# Editing a nanobody against bacterial single-stranded DNA-binding protein

Target, bacterial single-stranded DNA-binding protein: MVNSVILVGRAGRDPEMRYFESGRVKTTFSLAVNRPTKEKETDWFDIEIWGRQAEIAGEYVRKGSLIGVEGRLDFNRWTDDGGNKNVKPIVHAQNLRLLGSKRDNAGESFDSDFR

Starting nanobody, numbered sequentially along the chain: DVQLVESGGGLVQAGGSLRLSCAASGFPVSRVAMYWGRQAPGKGREWVSGIAGGSDDTAYASSVKGRFTISRDNAKNTLYLQMNNLKPEDTALYYCARIGLRLDNQEIFEYWGQGTQVTVSS

Predicted structure:
């Protein structure tokens, strides 16, 4: 069976990192992907990444970072208190690549705390 | 250079307490997910406790939950593990660790210290 998503875009905000029992780390962020149209419309994807790649994402991904994500598409579903059914697509990233220059990535990752 | 230096280990009687320290240099402990691990003689490494970068979100292995507390002091750039109600099975070499990325080839690697020995007598 196949479920594969490949995205290249820019992070919409600084990522959120969470630590879970058993040593699992989760990092989440939004990814802006421009459509290949004259209007340059933007699609927004919610990205969730776990493990070693999550630790890297938490340290190096910042608002505006150019990144590549490979993973699978999943859907969170729930019914709210008003009886409305909700569906939220989530990209479960398996691989992350920092696509900016080394200077862009290094400066963003170490800016305030390293200096 | 990234360096991690653990201290605070020693010999303690069952039921006692120790506080381990991990002095870090080359990066700010406040921004990076870090963890404590341990390795008893003849056994594999066991994850003990972790703390997320950018927040105080923490997690513990079930074997130490309620007895151990992970924390950090950003001013001293130091990670701590407060160990209470120690048991003989807590005897191990304790080390702190973090994961990093080589930016030139994006290869993931792990930093860890030499460790500090904790021995709990019955």
């Amino acid at each position: 069976m196949v479920n594969s998503v490949i995205l290249v875009g820019r992070a919409g905000r600084d990522p959120e990192m969470r630590y879970f029992e058993s040593g699992r780390v989760k990092t989440t962020f939004s990814l802006a992907v421009n459509r290949p149209t004259k209007e340059k419309e933007t699609d927004w994807f919610d990205i969730e990444i776990w493990g070693r790649q999550a630790e890297i994402a938490g340290e190096y991904v910042r608002k505006g970072s150019l990144i590549g994500v490979e993973g699978r598409l999943d859907f969170n579903r729930w019914t709210d208190d008003g009886g409305n059914k909700n569906v939220k697509p989530i990209v479960h990233a398996q691989n992350l690549r920092l696509l900016g220059s080394k200077r862009d990535n290094a400066g963003e990752s170490f800016d305030s705390d390293f200096r | 250079d990234v360096q991690l230096v653990e201290s605070g280990g020693g010999l303690v009687q069952a039921g006692g307490s120790l506080r381990l320290s991990c002095a870090a240099s080359g990066f700010p402990v406040s921004r990076v997910a870090m963890y404590w691990g341990r390795q008893a003689p003849g056994k594999g490494r066991e994850w003990v406790s972790g703390i997320a970068g950018g927040s105080d979100d923490t997690a513990y292995a079930s074997s130490v939950k309620g007895r151990f507390t992970i924390s950090r002091d950003n001013a001293k750039n130091t990670l701590y593990l407060q160990m209470n109600n120690l048991k003989p099975e807590d005897t191990a070499l304790y080390y702190c660790a973090r994961i990093g990325l080589r930016l030139d080839n994006q290869e993931i690697f792990e930093y860890w210290g030499q460790g500090t020995q904790v021995t709990v007598s019955s």

Nothing was measured experimentally; all structures and binding effects were computational predictions.

## 1. p.Arg31Asp + p.Val32His

Predicted binding after p.Arg31Asp + p.Val32His was worse than that of the starting nanobody, which remained the baseline. In CDR1, Arg31 had sat near the target's similarly charged Arg62, and Val32 had rested against target Glu59. Aspartate might have relieved the repulsion, but the design could not be placed reliably on the target, and neither edit could be blamed alone.

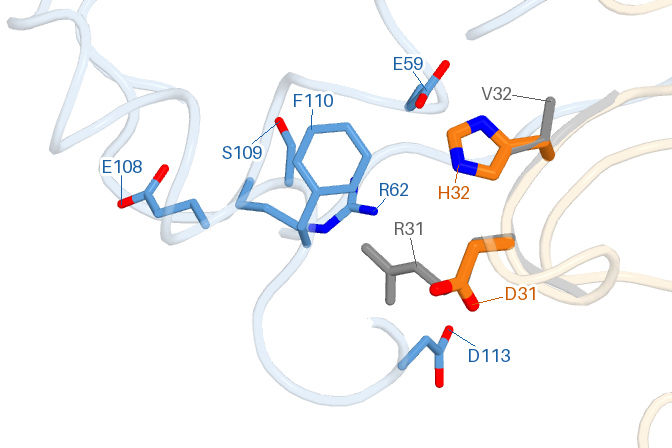
The p.Arg31Asp + p.Val32His design laid onto the earlier pose near target Glu59 and Arg62, with old side chains gray, new ones orange and target residues blue. In every panel, a dashed line is a polar contact in that particular model; the text counts only contacts that most of the models share.

## 2. p.Val32Asn + p.Gly53Arg

Binding after p.Val32Asn + p.Gly53Arg was predicted to be weaker. The edits put a polar amide where CDR1 had met target Glu59, and a long cation where CDR2 had grazed target Met17. No dependable binding arrangement emerged to show what either did, and both were dropped.

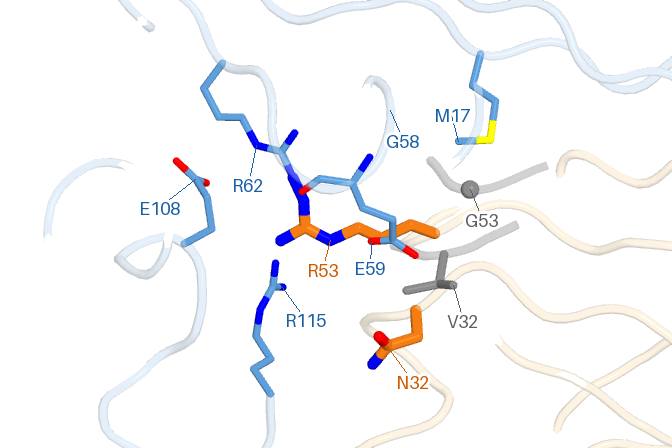
Close-up of p.Val32Asn + p.Gly53Arg with target Met17, Gly58, Glu59 and Arg62.

## 3. p.Ile99Thr

The model indicated that p.Ile99Thr strengthened the interface. Ile99, in CDR3, had lain against the target's helical Glu55 and Ile56. Threonine kept those contacts, reached target Arg52 and hydrogen-bonded to Glu55, so its hydroxyl probably suited this partly charged surface.

The gain came even though binder Asp57 lost its salt bridge to target Arg18, and binder Leu101 and Gln106 lost contact with target Leu98 and Arg97, respectively. This design became the baseline.

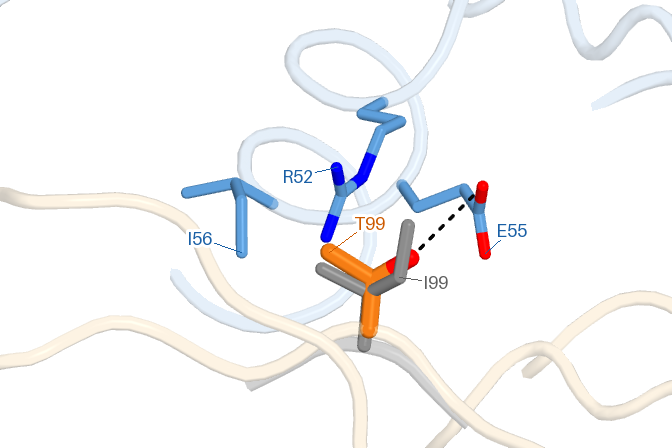
Close-up of p.Ile99Thr with target Arg52, Glu55 and Ile56.

## 4. p.Gly50Asn

With p.Gly50Asn, computed binding was far worse than the baseline's. Gly50, in CDR2, had only brushed target Tyr19, and the edited nanobody found no convincing position. Glycine may have left room that a larger residue filled, though no clash was established. Gly50 stayed.

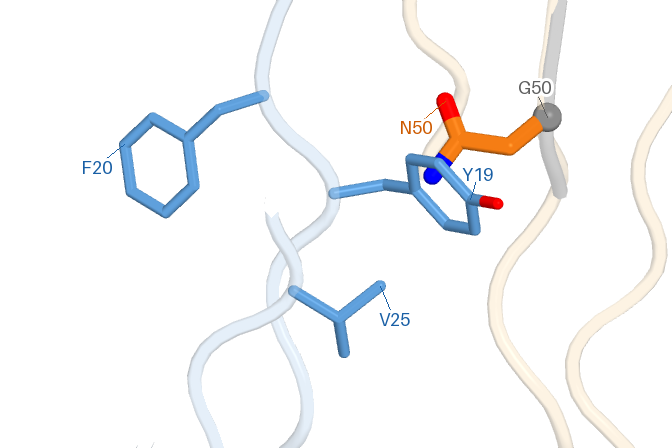
The p.Gly50Asn design laid onto the earlier pose, with target Tyr19, Phe20 and Val25.

## 5. p.Pro28Asn

Modelled binding after p.Pro28Asn was about the same. Pro28, in CDR1, had nestled against Phe110 and Phe114 in the target's C-terminal tail, whereas asparagine merely skimmed target Ser109. The aromatic contacts therefore seemed to contribute little. The baseline was unchanged.

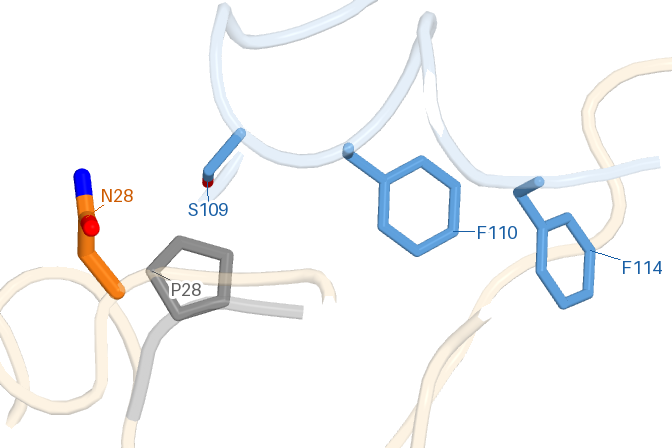
Close-up of p.Pro28Asn with target Ser109, Phe110 and Phe114.

## 6. p.Pro28Met

According to the model, p.Pro28Met left the interface about as strong as before. Methionine touched target Asp113 and Phe114 instead of Phe110 and Phe114, while the binder's framework Trp47 lost contact with target Glu21. A flexible hydrophobic side chain thus offered no clear advantage near the tail and was not kept.

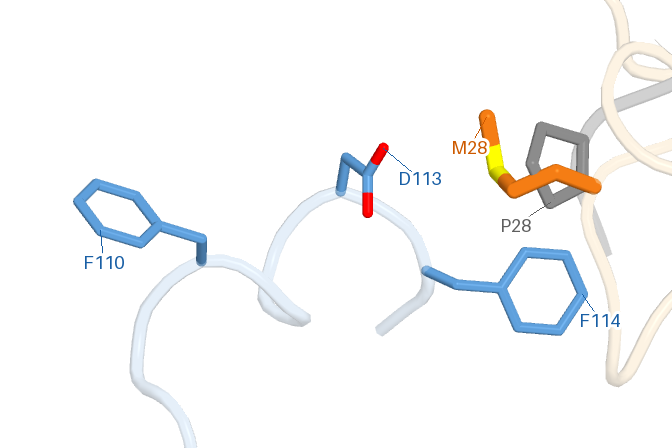
Close-up of p.Pro28Met with target Phe110, Asp113 and Phe114.

## 7. p.Gln106Tyr

Predicted binding after p.Gln106Tyr was on par with the baseline's. At this CDR3 position, tyrosine preserved glutamine's packing against target Leu98 and the hydrogen bond to its backbone. It also reached target Arg97, and binder Asp57 regained its salt bridge to target Arg18. The added contacts brought no evident benefit, so Gln106 remained.

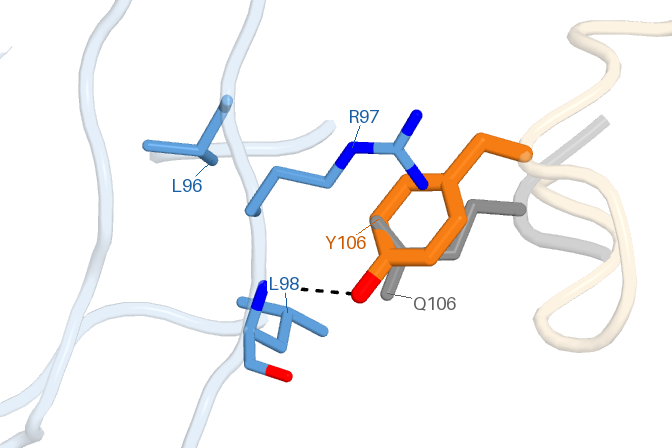
Close-up of p.Gln106Tyr with target Leu96, Arg97 and Leu98.

## 8. p.Asp57Asn + p.Ile108Glu

Binding after p.Asp57Asn + p.Ile108Glu was computed to be weaker. In CDR2, Asn57 retained the hydrogen bond to the backbone of target Tyr19 and gained contact with target Arg18. In CDR3, Glu108 formed a salt bridge with target Arg52 and a hydrogen bond with target Gln53, but gave up isoleucine's packing against target Ile56.

Binder Leu101 also regained target Leu98. Losing hydrophobic cover on Ile56 may have outweighed these gains, since charged groups pay a price for leaving water. The edits were not tested separately, and neither was retained.

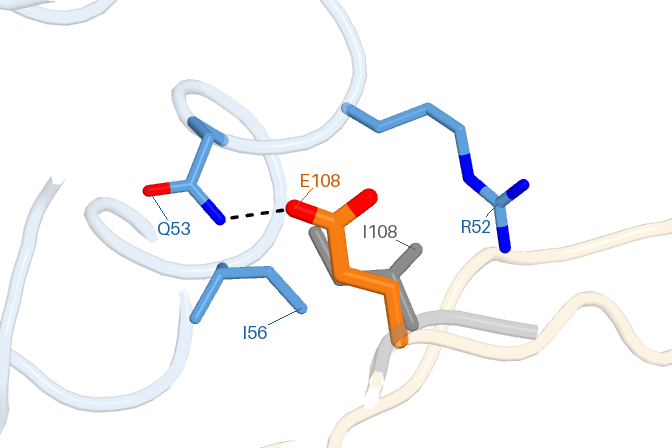
Close-up of p.Ile108Glu with target Arg52, Gln53 and Ile56.

## 9. p.Gly26Asn + p.Ala59Ser

The model suggested that p.Gly26Asn + p.Ala59Ser left interface strength essentially intact. CDR1 position 26 exchanged a glancing contact with target Asp111 for equally faint ones with Phe110 and Phe114. In CDR2, Ser59 stayed against target Tyr19 but traded packing against target Phe20 for a hydrogen bond to its backbone. Binder Leu101 gained target Leu98, while binder Trp47 lost target Glu21. These exchanges may have cancelled out, and the baseline stood.

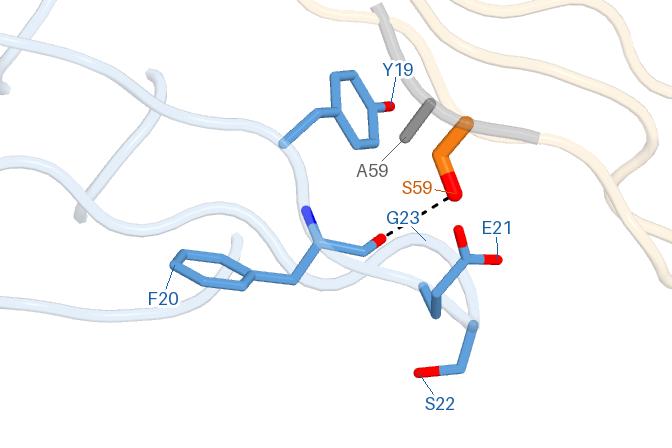
Close-up of p.Ala59Ser with target Tyr19, Phe20 and Glu21.

## 10. p.Arg98His

After p.Arg98His, the nanobody was predicted to bind worse than the baseline. Arg98, in CDR3, had formed a salt bridge with Glu59 on the target helix. Histidine, shorter and mostly neutral, made a hydrogen bond instead. Binder Asp57 and Leu101 recovered their respective links to target Arg18 and Leu98 without making up the difference, suggesting that the charge pair mattered. Arg98 was kept.

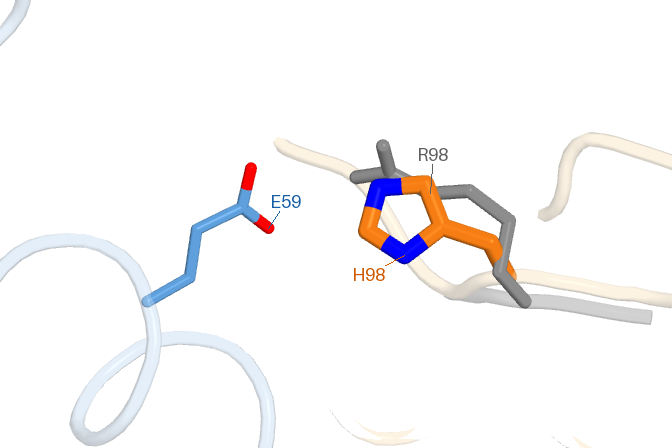
Close-up of p.Arg98His with target Glu59.

## 11. p.Pro28Ser + p.Leu101Ile

Modelled binding after p.Pro28Ser + p.Leu101Ile was stronger. Ser28 let go of the target's tail phenylalanines and made no lasting contact, while Ile101 in CDR3 met target Ile56 and Tyr60 as leucine had. Elsewhere, binder Ala52 and Asp57 settled against target Tyr19, Asp57 restored its salt bridge to target Arg18, and binder Trp47 lost target Glu21.

Isoleucine's branching may have fitted the helix better, but neither edit was isolated, so credit belonged to the pair. Both joined Thr99 in the new baseline.

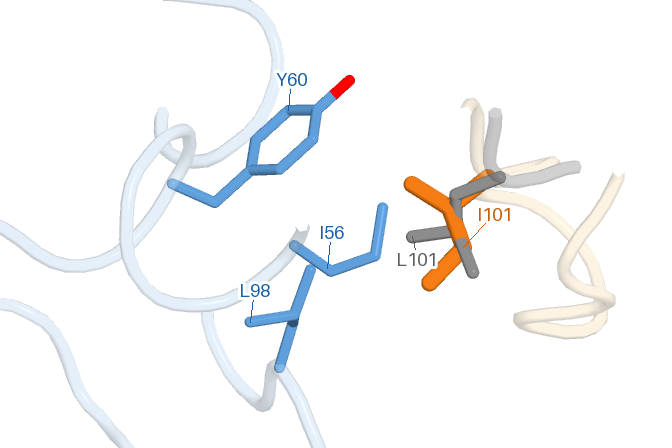
Close-up of p.Leu101Ile with target Ile56, Tyr60 and Leu98.

## 12. p.Glu110Lys

In the model, p.Glu110Lys greatly weakened the interface. Glu110, in CDR3, had leaned on target Arg52 and formed a salt bridge with it. With lysine, no trustworthy complex was obtained. Turning an attraction into a repulsion was the likely cause, and the edit was discarded.

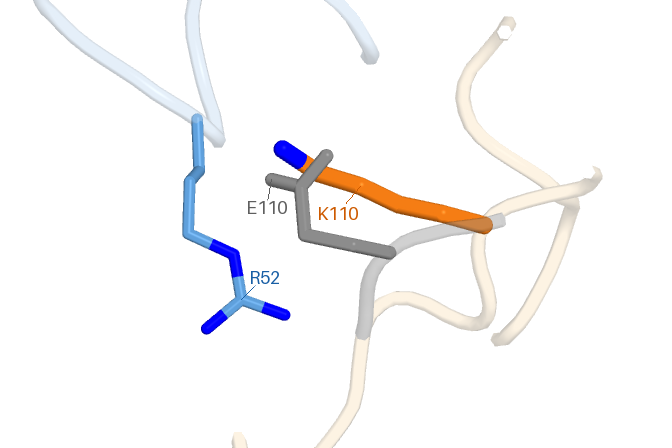
Close-up of p.Glu110Lys with target Arg52.

## 13. p.Gly53Arg

Computed binding with p.Gly53Arg alone was worse than the baseline's. Where glycine had just reached target Met17, arginine lay against target Gly58 and hydrogen-bonded to its backbone, but brought a positive charge near target Arg62. Target Tyr19 also lost its hydrogen bond with binder Trp47 and its packing with binder Asp57, although it gained binder Ala33. Repulsion or this rearrangement could have explained the decline. Gly53 stayed.

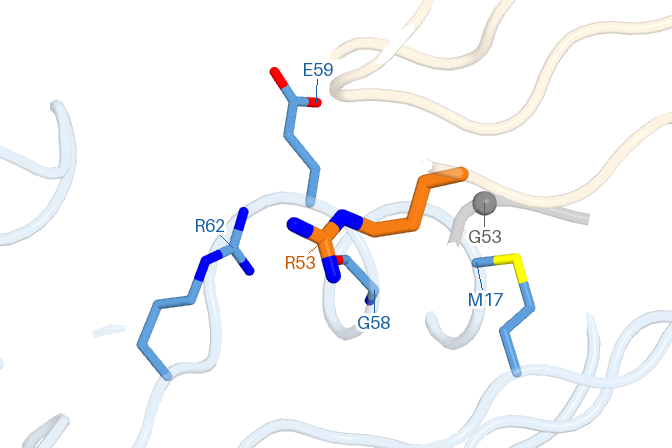
Close-up of p.Gly53Arg with target Met17, Gly58 and Arg62.

## 14. p.Asp57Ser

Binding after p.Asp57Ser was predicted to be stronger. Serine kept CDR2 against target Arg18 and preserved the hydrogen bond to the backbone of target Tyr19. The salt bridge to Arg18 disappeared, as did the packing of binder positions 52 and 57 against Tyr19.

The contacts alone did not explain the gain. Possibly a small neutral residue bonded to this strand at a lower cost in shed water. Ser57 was carried into the baseline.

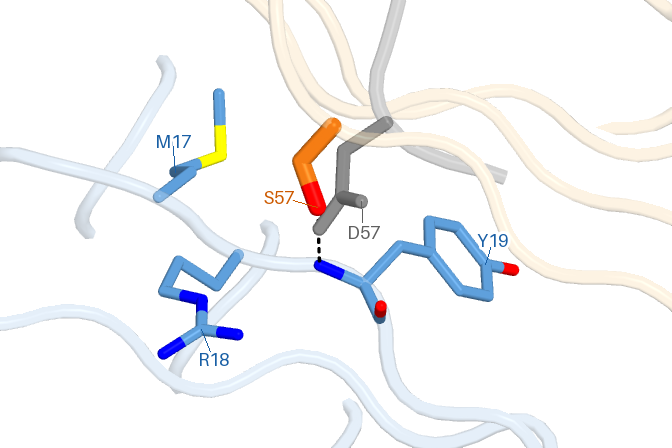
Close-up of p.Asp57Ser with target Met17, Arg18 and Tyr19.

## 15. p.Arg102Tyr

Expected binding after p.Arg102Tyr roughly matched the baseline's. Arg102, in CDR3, had lacked a stable partner, whereas tyrosine touched and hydrogen-bonded to the target's last residue, Arg115. Chain ends are often mobile, which may have limited the value of that contact. The edit was not adopted.

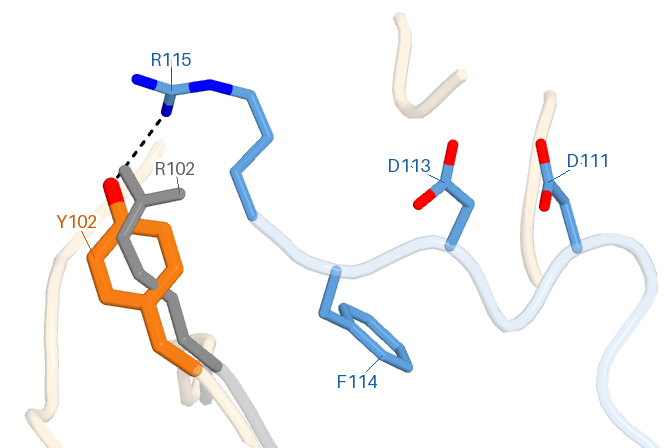
Close-up of p.Arg102Tyr with target Asp113, Phe114 and Arg115.

## 16. p.Ala59Lys + p.Arg102Phe

Predicted binding after p.Ala59Lys + p.Arg102Phe was much weaker. Binder Ala59 had fitted against target Tyr19, Phe20 and Glu21. Lysine lost Glu21 despite their opposite charges, and binder Trp47 lost its hydrogen bond to Tyr19. Binder position 102 had no persistent contact before or after.

Because Ser59 and Tyr102 had been tolerated earlier, lysine's bulk was the more plausible culprit, though this was unproven. Both edits were dropped.

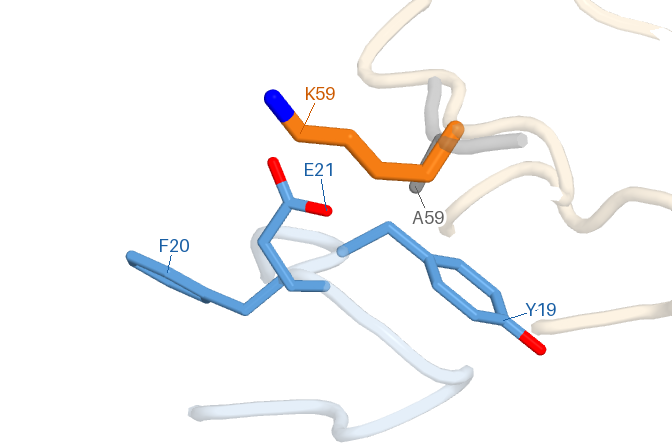
Close-up of p.Ala59Lys with target Tyr19, Phe20 and Glu21.

## 17. p.Phe109Tyr

The model found that p.Phe109Tyr left the interface much as it was. Neither aromatic residue at this CDR3 position engaged the target consistently, so the added hydroxyl apparently had nothing to contribute. The baseline kept Phe109.

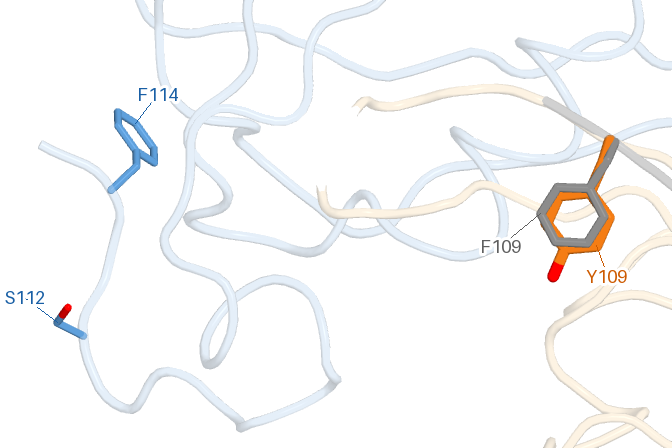
Close-up of p.Phe109Tyr with target Ser112 and Phe114.

## 18. p.Arg98Phe

Modelled binding after p.Arg98Phe was far worse than the baseline's. Phenylalanine abandoned the salt bridge to target Glu59 and rested on target Phe110. Binder Val2 and Phe27 also picked up tail contacts, while binder Trp47 lost its hydrogen bond to target Tyr19. As with histidine, losing the charge pair appeared costly, and hydrophobic contacts with the tail did not compensate. Arg98 remained.

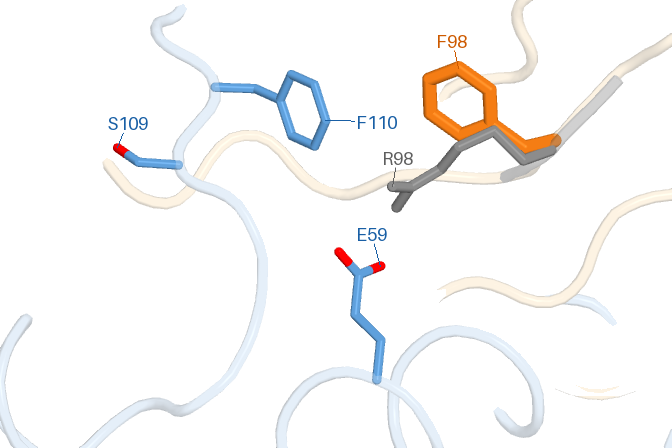
Close-up of p.Arg98Phe with target Glu59, Ser109 and Phe110.

## The resulting nanobody

The best design carried p.Pro28Ser + p.Asp57Ser + p.Ile99Thr + p.Leu101Ile. It was predicted to bind far better than the starting nanobody, with moderate confidence in its modelled interface.

Final sequence: DVQLVESGGGLVQAGGSLRLSCAASGFSVSRVAMYWGRQAPGKGREWVSGIAGGSDSTAYASSVKGRFTISRDNAKNTLYLQMNNLKPEDTALYYCARTGIRLDNQEIFEYWGQGTQVTVSS

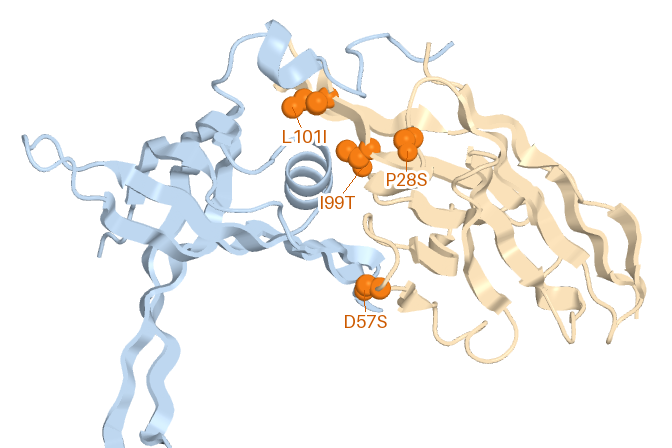
The whole final complex, with the target pale blue, the binder pale orange and side chains that differ from the start as orange spheres.

## What the predictions favored

Along the target helix, the predictions favored hydrophobic packing flanked by complementary charges. Binder Arg98 paired with target Glu59 and binder Glu110 with target Arg52. Binder Ile101 and Ile108 covered target Ile56, while the small, polar Thr99 added a hydrogen bond to target Glu55. Nearby, binder Leu103 met target Tyr60, and either glutamine or tyrosine at binder position 106 bonded to the backbone of target Leu98.

Along the target's Met17 to Glu21 stretch, they favored small CDR2 residues: glycine at 50 and 53, serine at 57, and alanine or perhaps serine at 59. The binder's framework contributed too, with Trp47 bonding to target Tyr19 and Lys65 pairing with target Glu21.

The predictions argued against breaking the helix salt bridges, enlarging those small CDR2 residues and, less certainly, making binder Val32 or Ile108 polar. They gave no reason to pursue the target's tail, where new contacts never improved predicted binding.